# Reading an antibody interface on the RsbRA STAS domain

The surface this antibody covers is built around the target's last helix, with hydrophobic strand residues on one side and a loop on the other. The target is the STAS domain of RsbRA, an RsbT co-antagonist protein from Bacillus subtilis, and the binder is an antibody Fv.

Target sequence: SAPLIPVFENITVMPLVGTIDTERAKRIMENLLNGVVKHRSQVVLIDITGVPVVDTMVAHHIIQASEAVRLVGAKCLLAGIRPEIAQTIVNLGIDLSQVITKNTLQKGIQTALEMT

Starting design: VH: QVQLVQSGAEVKKPGASVKVSCKASGYTDINTFVHWVRQAPGQGLEWMGRIQLRSGRTKYAPRLQDRVTMTRDTSTSTVYMELSSLRSEDTAVYYCARVEDDLNQYWGQGTTVTVSS VL: DVVMTQSPLSLPVTLGQPASISCKSSQSLLIRFNIQLLNWFQQRPGQSPRRLIYEGSKLASGVPDRFSGSGSGTDFTLKISRVEAEDVGVYYCMQLLYTPDTFGQGTRLEIK

Predicted starting complex, target first:
């Protein structure tokens, strides 16, 4: 499963690569929450650059992860949203308005730095 | 596409306060940050602080934090910077800049604040 | 505060010739994922600043490709491959990793 990687002072990144099914989503959630506590994250970025397909199930898990991160006291950003993924999210009617989104990991990290 | 329009020039006496506004016209991402940067005559640039539009959360330069207050009004897409206990060395052009959500960064036209006794 | 030191502070250049500006940071600006929190700005006479380069080397939107940025960690360089009349102005580097954000002193580029 994906590790939570510290980037700079309380900012951590979880890079996701490959297909996300329900079993993998459960492990991702566990690693995410444990990593936030371990690293004392103030901002967590979930990087989906390496995720080929975002359907309603994947989007649901991302939203739940964002909410869980907020409940444990951190802020969550979604990074790596390529244009084709953004169009899929719009076409599926998925509401990500509660989640801060950035098109690249680099932009996400810069935003996270401004948030601390 | 986005324009930042700042309030007009101000002349103030030492000890007074000034409040400069910065209004965005066009599309504005409420999750973005607005920065304030000033430039004294003939001098370089000095970062004053930033404010997030959605939350109103601020971060100020430590040497100004006792005198600067930044606020926002999301309904009008306007941010404000207020500097109190003005001194002659606060004479400068004050700029707002929006940190864009992609490759673009937008700057206001600047507001000249003159502090003279 | 992180000190940003530019050299030269004054740079007279002949039209069509290259120009190079150095910026040194008192602290490394490199973080994980090979990201460098260094911007370059141009301020033309009487105008607001304009971002030219972000992340040390990436060209901002609408900026001509005769501008380039390089360097790593503490040492950064802005280059103009062929100086044009419109390039007259003051150039600033800025670090945005540590609070407060800090600028270099500025380099005034002039046509001689």
């Amino acid at each position: 499963s994906a590790p939570l990687i510290p980037v700079f002072e309380n900012i951590t990144v979880m890079p996701l690569v490959g297909t996300i099914d329900t079993e993998r989503a459960k492990r991702i959630m566990e690693n995410l929450l444990n990593g936030v506590v371990k690293h004392r994250s103030q901002v967590v970025l979930i990087d989906i650059t390496g995720v080929p397909v975002v359907d309603t199930m994947v989007a649901h898990h991302i939203i739940q992860a964002s909410e869980a991160v907020r409940l444990v006291g951190a802020k969550c950003l979604l990074a790596g949203i390529r244009p084709e993924i953004a169009q899929t999210i719009v076409n599926l009617g998925i509401d990500l308005s509660q989640v801060i989104t950035k098109n690249t990991l680099q932009k996400g990290i810069q935003t996270a730095l401004e948030m601390t | 596409q986005v324009q930042l329009v700042q309030s007009g020039a101000e002349v103030k006496k030492p000890g007074a306060s000034v409040k400069v506004s910065c209004k965005a016209s066009g599309y504005t991402d409420i999750n973005t940050f607005v920065h304030w940067v000033r430039q004294a005559p003939g001098q370089g640039l000095e970062w004053m602080g930033r404010i997030q539009l959605r939350s109103g959360r601020t971060k100020y330069a430590p040497r100004l934090q006792d005198r600067v207050t930044m606020t926002r009004d999301t309904s009008t897409s306007t941010v404000y910077m207020e500097l109190s206990s003005l001194r002659s060395e606060d004479t400068a052009v004050y700029y707002c800049a929006r940190v864009e959500d992609d490759l673009n960064q937008y700057w206001g036209q600047g507001t000249t604040v003159t502090v003279s006794s | 505060d992180v000190v940003m030191t530019q050299s030269p502070l004054s740079l007279p250049v002949t039209l069509g010739q290259p120009a190079s500006i150095s910026c040194k940071s008192s602290q490394s600006l490199l973080i994980r994922f090979n990201i460098q929190l260094l911007n370059w700005f141009q301020q033309r006479p009487g105008q607001s600043p304009r971002r030219l380069i972000y992340e040390g080397s990436k060209l901002a939107s609408g900026v001509p490709d005769r501008f380039s940025g390089s360097g790593s960690g503490t040492d950064f360089t802005l280059k103009i491959s062929r100086v044009e009349a419109e390039d007259v102005g003051v150039y600033y580097c800025m670090q945005l990793l540590y609070t407060p954000d800090t600028f270099g002193q500025g380099t005034r580029l002039e046509i001689k």

All structures and effects described here come from computational prediction, not measurement. H: and L: mark the antibody's heavy and light chains, and unprefixed residues belong to the target. Numbering runs sequentially along each chain. Each mutant is compared with the parent sequence, meaning the best design so far.

## 1. L:Ile31 to Phe and L:Ile35 to Val

Changing L:Ile31 to Phe and L:Ile35 to Val is predicted to weaken binding greatly. In the parent sequence, these CDR-L1 residues cover adjoining surfaces: L:Ile31 rests on Val7 and Phe8, and L:Ile35 on Gln106 and Ile109. The mutant cannot be placed reliably on the target. A disrupted hydrophobic fit is plausible, but either mutation could be responsible.

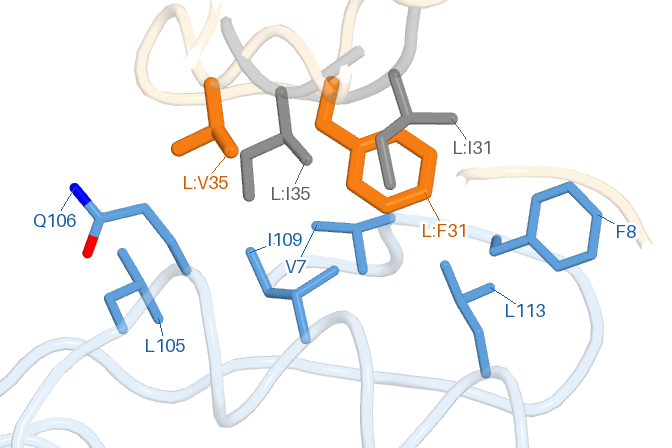
L:Ile31 to Phe and L:Ile35 to Val near Val7, Phe8, Gln106 and Ile109, with old side chains gray, new ones orange and target residues blue. The close-ups each come from a single predicted structure, whose polar contacts are dashed; the discussion ignores those that don't recur across predictions.

## 2. H:Arg57 to Tyr

H:Arg57 to Tyr is predicted to strengthen binding greatly. The CDR-H2 arginine holds its positive charge close to Lys75, whereas tyrosine lies against Met115. Relief of repulsion and added packing probably both help. Elsewhere, H:Asp29 gains a salt bridge to Lys102. This mutant becomes the parent sequence.

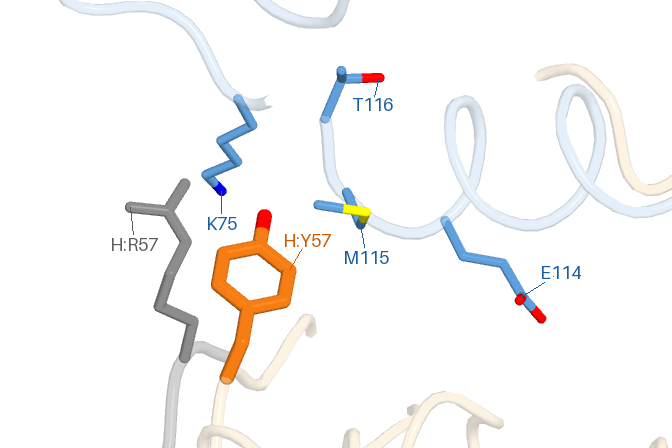
H:Arg57 to Tyr beside Lys75, Glu114, Met115 and Thr116.

## 3. L:Ile31 to Leu

Weaker binding is predicted for L:Ile31 to Leu. Leucine keeps the contact with Val7 but loses Phe8, and neighboring L:Arg32 stops packing against Val7. The H:Asp29 salt bridge and the H:Asn31 contact with Ile100 also disappear. Leucine and isoleucine are the same size, so branching seems to matter here.

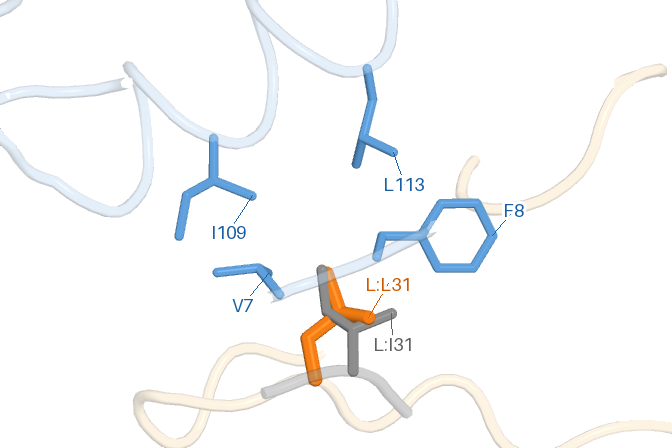
L:Ile31 to Leu with Val7, Phe8, Ile109 and Leu113.

## 4. H:Leu103 to Asn and L:Ile35 to Leu

Together, H:Leu103 to Asn and L:Ile35 to Leu are predicted to strengthen binding. In CDR-H3, H:Leu103 has no consistent partner, while asparagine meets Lys107, perhaps suiting that charged neighbor better. L:Leu35 covers Gln106 and Ile109 just as isoleucine does.

H:Arg50, H:Tyr57 and L:Arg32 gain hydrogen bonds to the backbones of Leu113, Met115 and Pro6, respectively, although H:Asp102 leaves Lys107 and L:Arg32 leaves Ile5. The two mutations' contributions cannot be separated, and both are carried forward.

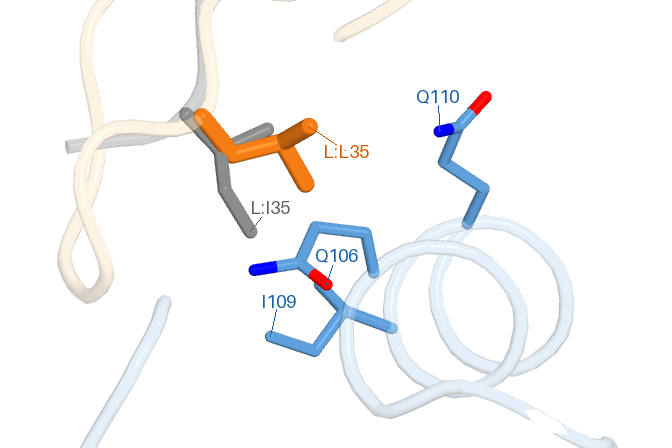
L:Ile35 to Leu beside Gln106, Ile109 and Gln110.

## 5. H:Gln52 to Phe and L:Arg32 to Phe

Pairing H:Gln52 to Phe with L:Arg32 to Phe weakens predicted binding. In CDR-H2, glutamine only grazes Ile100, while phenylalanine packs against Ile100 and Met115. L:Phe32 covers Ile5 and Val7 but lacks arginine's hydrogen bond to the Pro6 backbone. The H:Asp29 salt bridge and the H:Arg50 bond to Leu113 also go. These polar losses may outweigh the added packing and a new bond from the H:Asn31 backbone to Lys102.

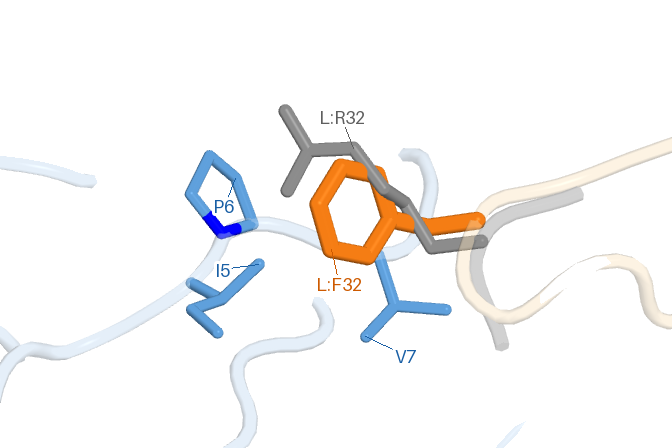
L:Arg32 to Phe next to Ile5, Pro6 and Val7.

## 6. H:Arg50 to Tyr and L:Glu55 to Gln

With H:Arg50 to Tyr and L:Glu55 to Gln, binding is predicted to weaken sharply. Both original residues hold the helix: H:Arg50 lies against Glu114 and hydrogen-bonds to the backbones of Leu113 and Glu114, while L:Glu55 in CDR-L2 bonds to Gln110. The mutant has no trustworthy modelled arrangement. Arginine suits the exposed carbonyls at a helix end, so its loss is a plausible cause, though the pair leaves this unresolved.

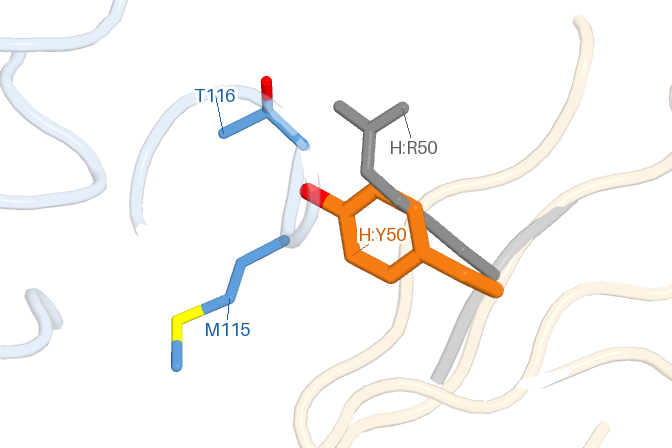
H:Arg50 to Tyr near Met115 and Thr116, with the old binder laid onto the new pose.

## 7. H:Gln52 to Phe and L:Asp101 to Tyr

Combining H:Gln52 to Phe with L:Asp101 to Tyr is predicted to weaken binding severely. H:Phe52 now packs against Ile100 alone. In CDR-L3, the aspartate has no stable target contact, and tyrosine merely brushes Glu114. The H:Asp29 salt bridge is lost, as are the bonds from H:Arg50 to Leu113 and H:Tyr57 to Met115. The bulky new tyrosine may disturb the fit around the helix end, but its effect is not isolated.

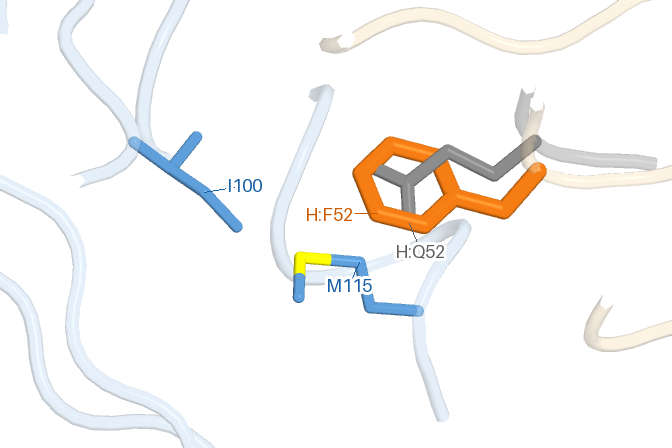
H:Gln52 to Phe with Ile100 and Met115.

## 8. L:Ile31 to Ser

A large loss of predicted binding follows L:Ile31 to Ser. Isoleucine covers Val7 and Phe8, whereas the serine mutant's placement is too uncertain to assign contacts. A small polar side chain probably cannot fill this hydrophobic site. Taken with the leucine result, this suggests that both shape and hydrophobicity count.

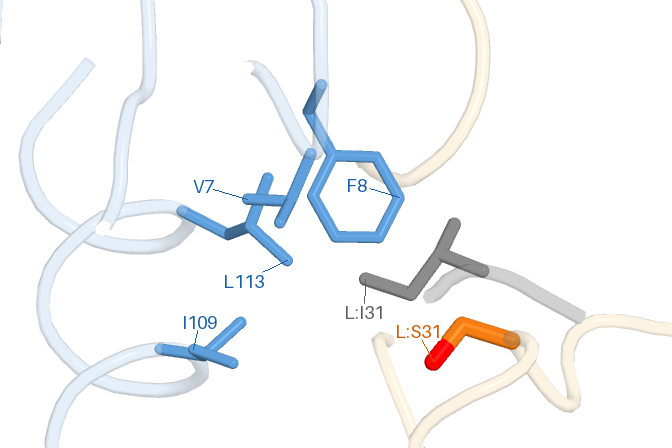
L:Ile31 to Ser near Val7, Phe8, Ile109 and Leu113.

## 9. H:Asp29 to Ile and H:Asn31 to Tyr

The CDR-H1 mutations H:Asp29 to Ile and H:Asn31 to Tyr are predicted to weaken binding. Tyrosine keeps the Ile100 contact, adds packing against Lys102 and bonds to the Thr101 backbone. Isoleucine gives up the salt bridge to Lys102 and finds no lasting partner, while H:Tyr57 loses its bond to Met115. The added contacts apparently do not make up for the losses.

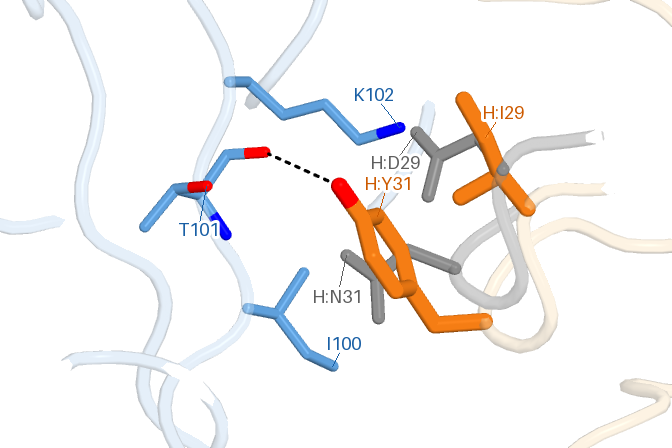
H:Asp29 to Ile and H:Asn31 to Tyr beside Ile100, Thr101 and Lys102.

## 10. H:Arg54 to Lys

H:Arg54 to Lys leaves predicted binding about the same. The CDR-H2 arginine hydrogen-bonds to the Ser97 backbone, while lysine hardly reaches that residue, suggesting the bond is dispensable. The bonds from H:Arg50 to Leu113 and H:Tyr57 to Met115 also vanish, so their loss alone is unlikely to explain earlier declines. The parent sequence keeps arginine.

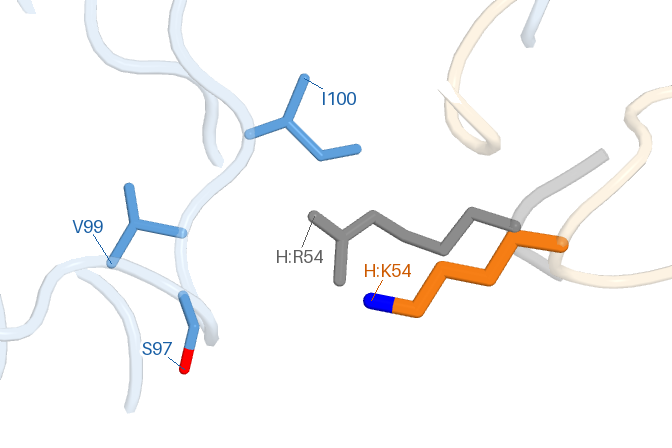
H:Arg54 to Lys with Ser97, Val99 and Ile100.

## 11. H:Gln52 to Phe and H:Glu100 to Asp

H:Gln52 to Phe plus H:Glu100 to Asp is predicted to strengthen binding slightly. Phenylalanine turns a glancing contact into packing against Ile100 and Met115. In CDR-H3, glutamate has no steady partner and aspartate just skims Lys107. H:Asn31 and H:Asp101 gain hydrogen bonds to Lys102 and Asn103, respectively, while the H:Asp29 salt bridge goes.

Both mutations are kept. Because H:Phe52 also appears in two mutants with weaker predicted binding and is never tested alone, it cannot take the credit by itself.

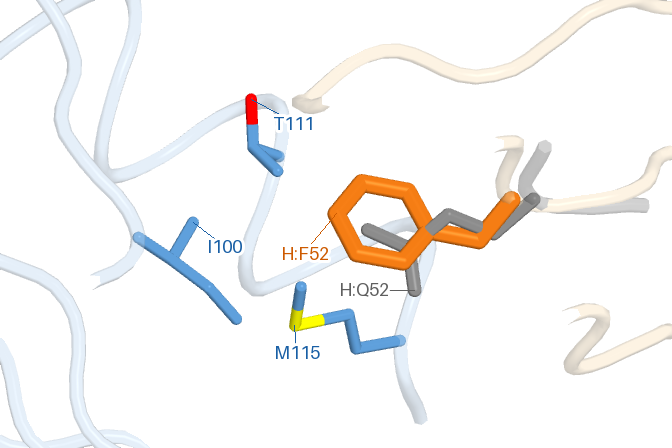
H:Gln52 to Phe among Ile100, Thr111 and Met115.

## 12. H:Arg54 to Ile and H:Tyr57 to Ile

Predicted binding weakens with H:Arg54 to Ile and H:Tyr57 to Ile. H:Ile54 loses arginine's contacts with Ser97 and Ile100. H:Ile57 lies against Lys75, giving up tyrosine's packing and hydrogen bond with Met115, and H:Phe52 loses Met115 too. Uncovering that methionine may be part of the cost.

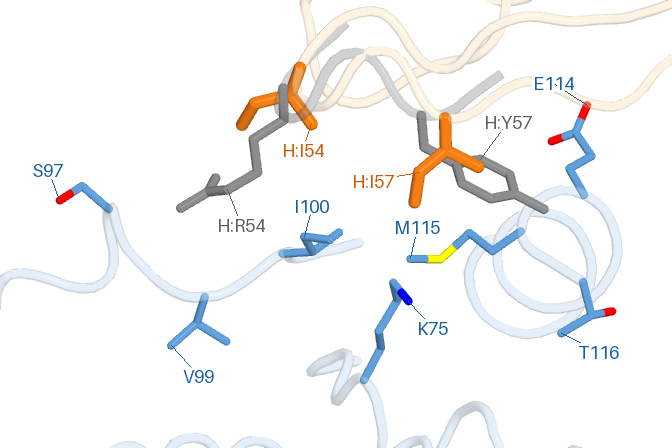
H:Arg54 to Ile and H:Tyr57 to Ile near Lys75, Ser97, Ile100 and Met115.

## 13. H:Val99 to Gln

H:Val99 to Gln makes little difference to predicted binding. The CDR-H3 valine scarcely meets Lys107, whereas glutamine hydrogen-bonds to Gln110, and bonds to Thr101 and Lys107 appear elsewhere. These may only repay the cost of taking polar groups out of water. Valine stays.

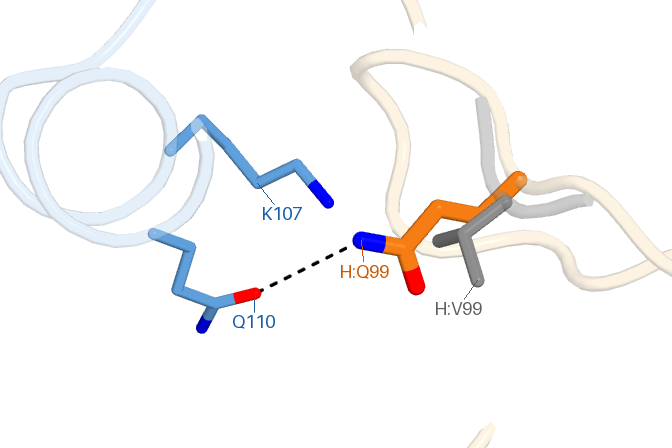
H:Val99 to Gln beside Lys107 and Gln110.

## 14. H:Thr32 to Glu

Slightly stronger binding is predicted for H:Thr32 to Glu. Either side chain at this CDR-H1 position makes only marginal contact with Lys102. H:Asp100 and H:Asp102 gain hydrogen bonds to Lys107 and Asn103, respectively, while H:Asp101 loses a salt bridge to Lys102. Extra negative charge near the lysine may help, but the contacts offer no clear explanation. The mutation is kept.

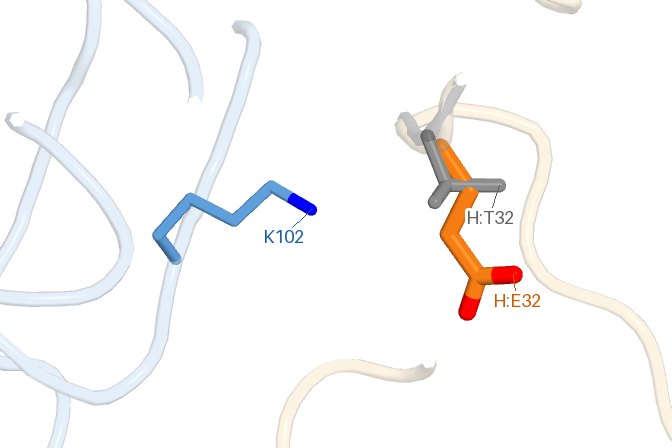
H:Thr32 to Glu next to Lys102.

## What this target wants from a binder

Mutant 14 ranks best overall, with much stronger predicted binding than the start. It carries H:Thr32 to Glu, H:Gln52 to Phe, H:Arg57 to Tyr, H:Glu100 to Asp, H:Leu103 to Asn and L:Ile35 to Leu.

Final design: VH: QVQLVQSGAEVKKPGASVKVSCKASGYTDINEFVHWVRQAPGQGLEWMGRIFLRSGYTKYAPRLQDRVTMTRDTSTSTVYMELSSLRSEDTAVYYCARVDDDNNQYWGQGTTVTVSS VL: DVVMTQSPLSLPVTLGQPASISCKSSQSLLIRFNLQLLNWFQQRPGQSPRRLIYEGSKLASGVPDRFSGSGSGTDFTLKISRVEAEDVGVYYCMQLLYTPDTFGQGTRLEIK

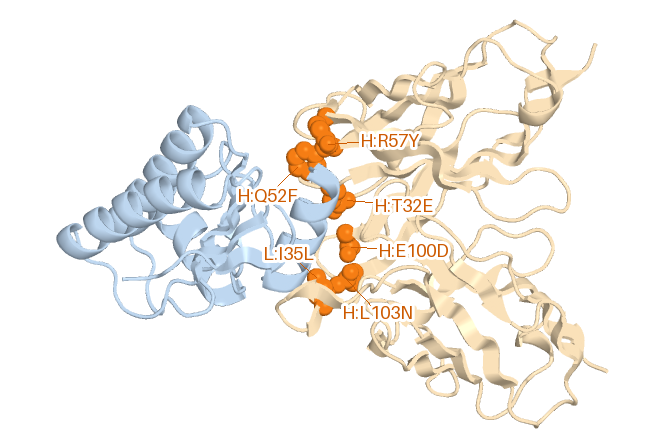
The final complex, with the target pale blue, the binder pale orange and side chains that differ from the start as orange spheres.

On the light chain, the predictions favor closely fitted hydrophobic side chains. L:Ile31 over Val7 and Phe8 is the clearest case, with L:Phe33, L:Leu35, L:Leu37, L:Leu97 and L:Tyr98 completing the patch across strands and helix.

At the helix end, they favor aromatic packing around Met115, with better evidence for H:Tyr57 than for H:Phe52. The preferred design also keeps hydrogen-bonding side chains at H:His35 and H:Arg50 for Glu114, L:Glu55 for Gln110 and L:Arg32 for the Pro6 backbone. Acidic and other polar residues face Lys102, Asn103 and Lys107.

The predictions argue against positive charge beside Lys75, reshaping or shrinking L:Ile31, and, less certainly, trading polar anchors for hydrophobic bulk. An added contact is worth judging alongside whatever the rest of the interface gives up.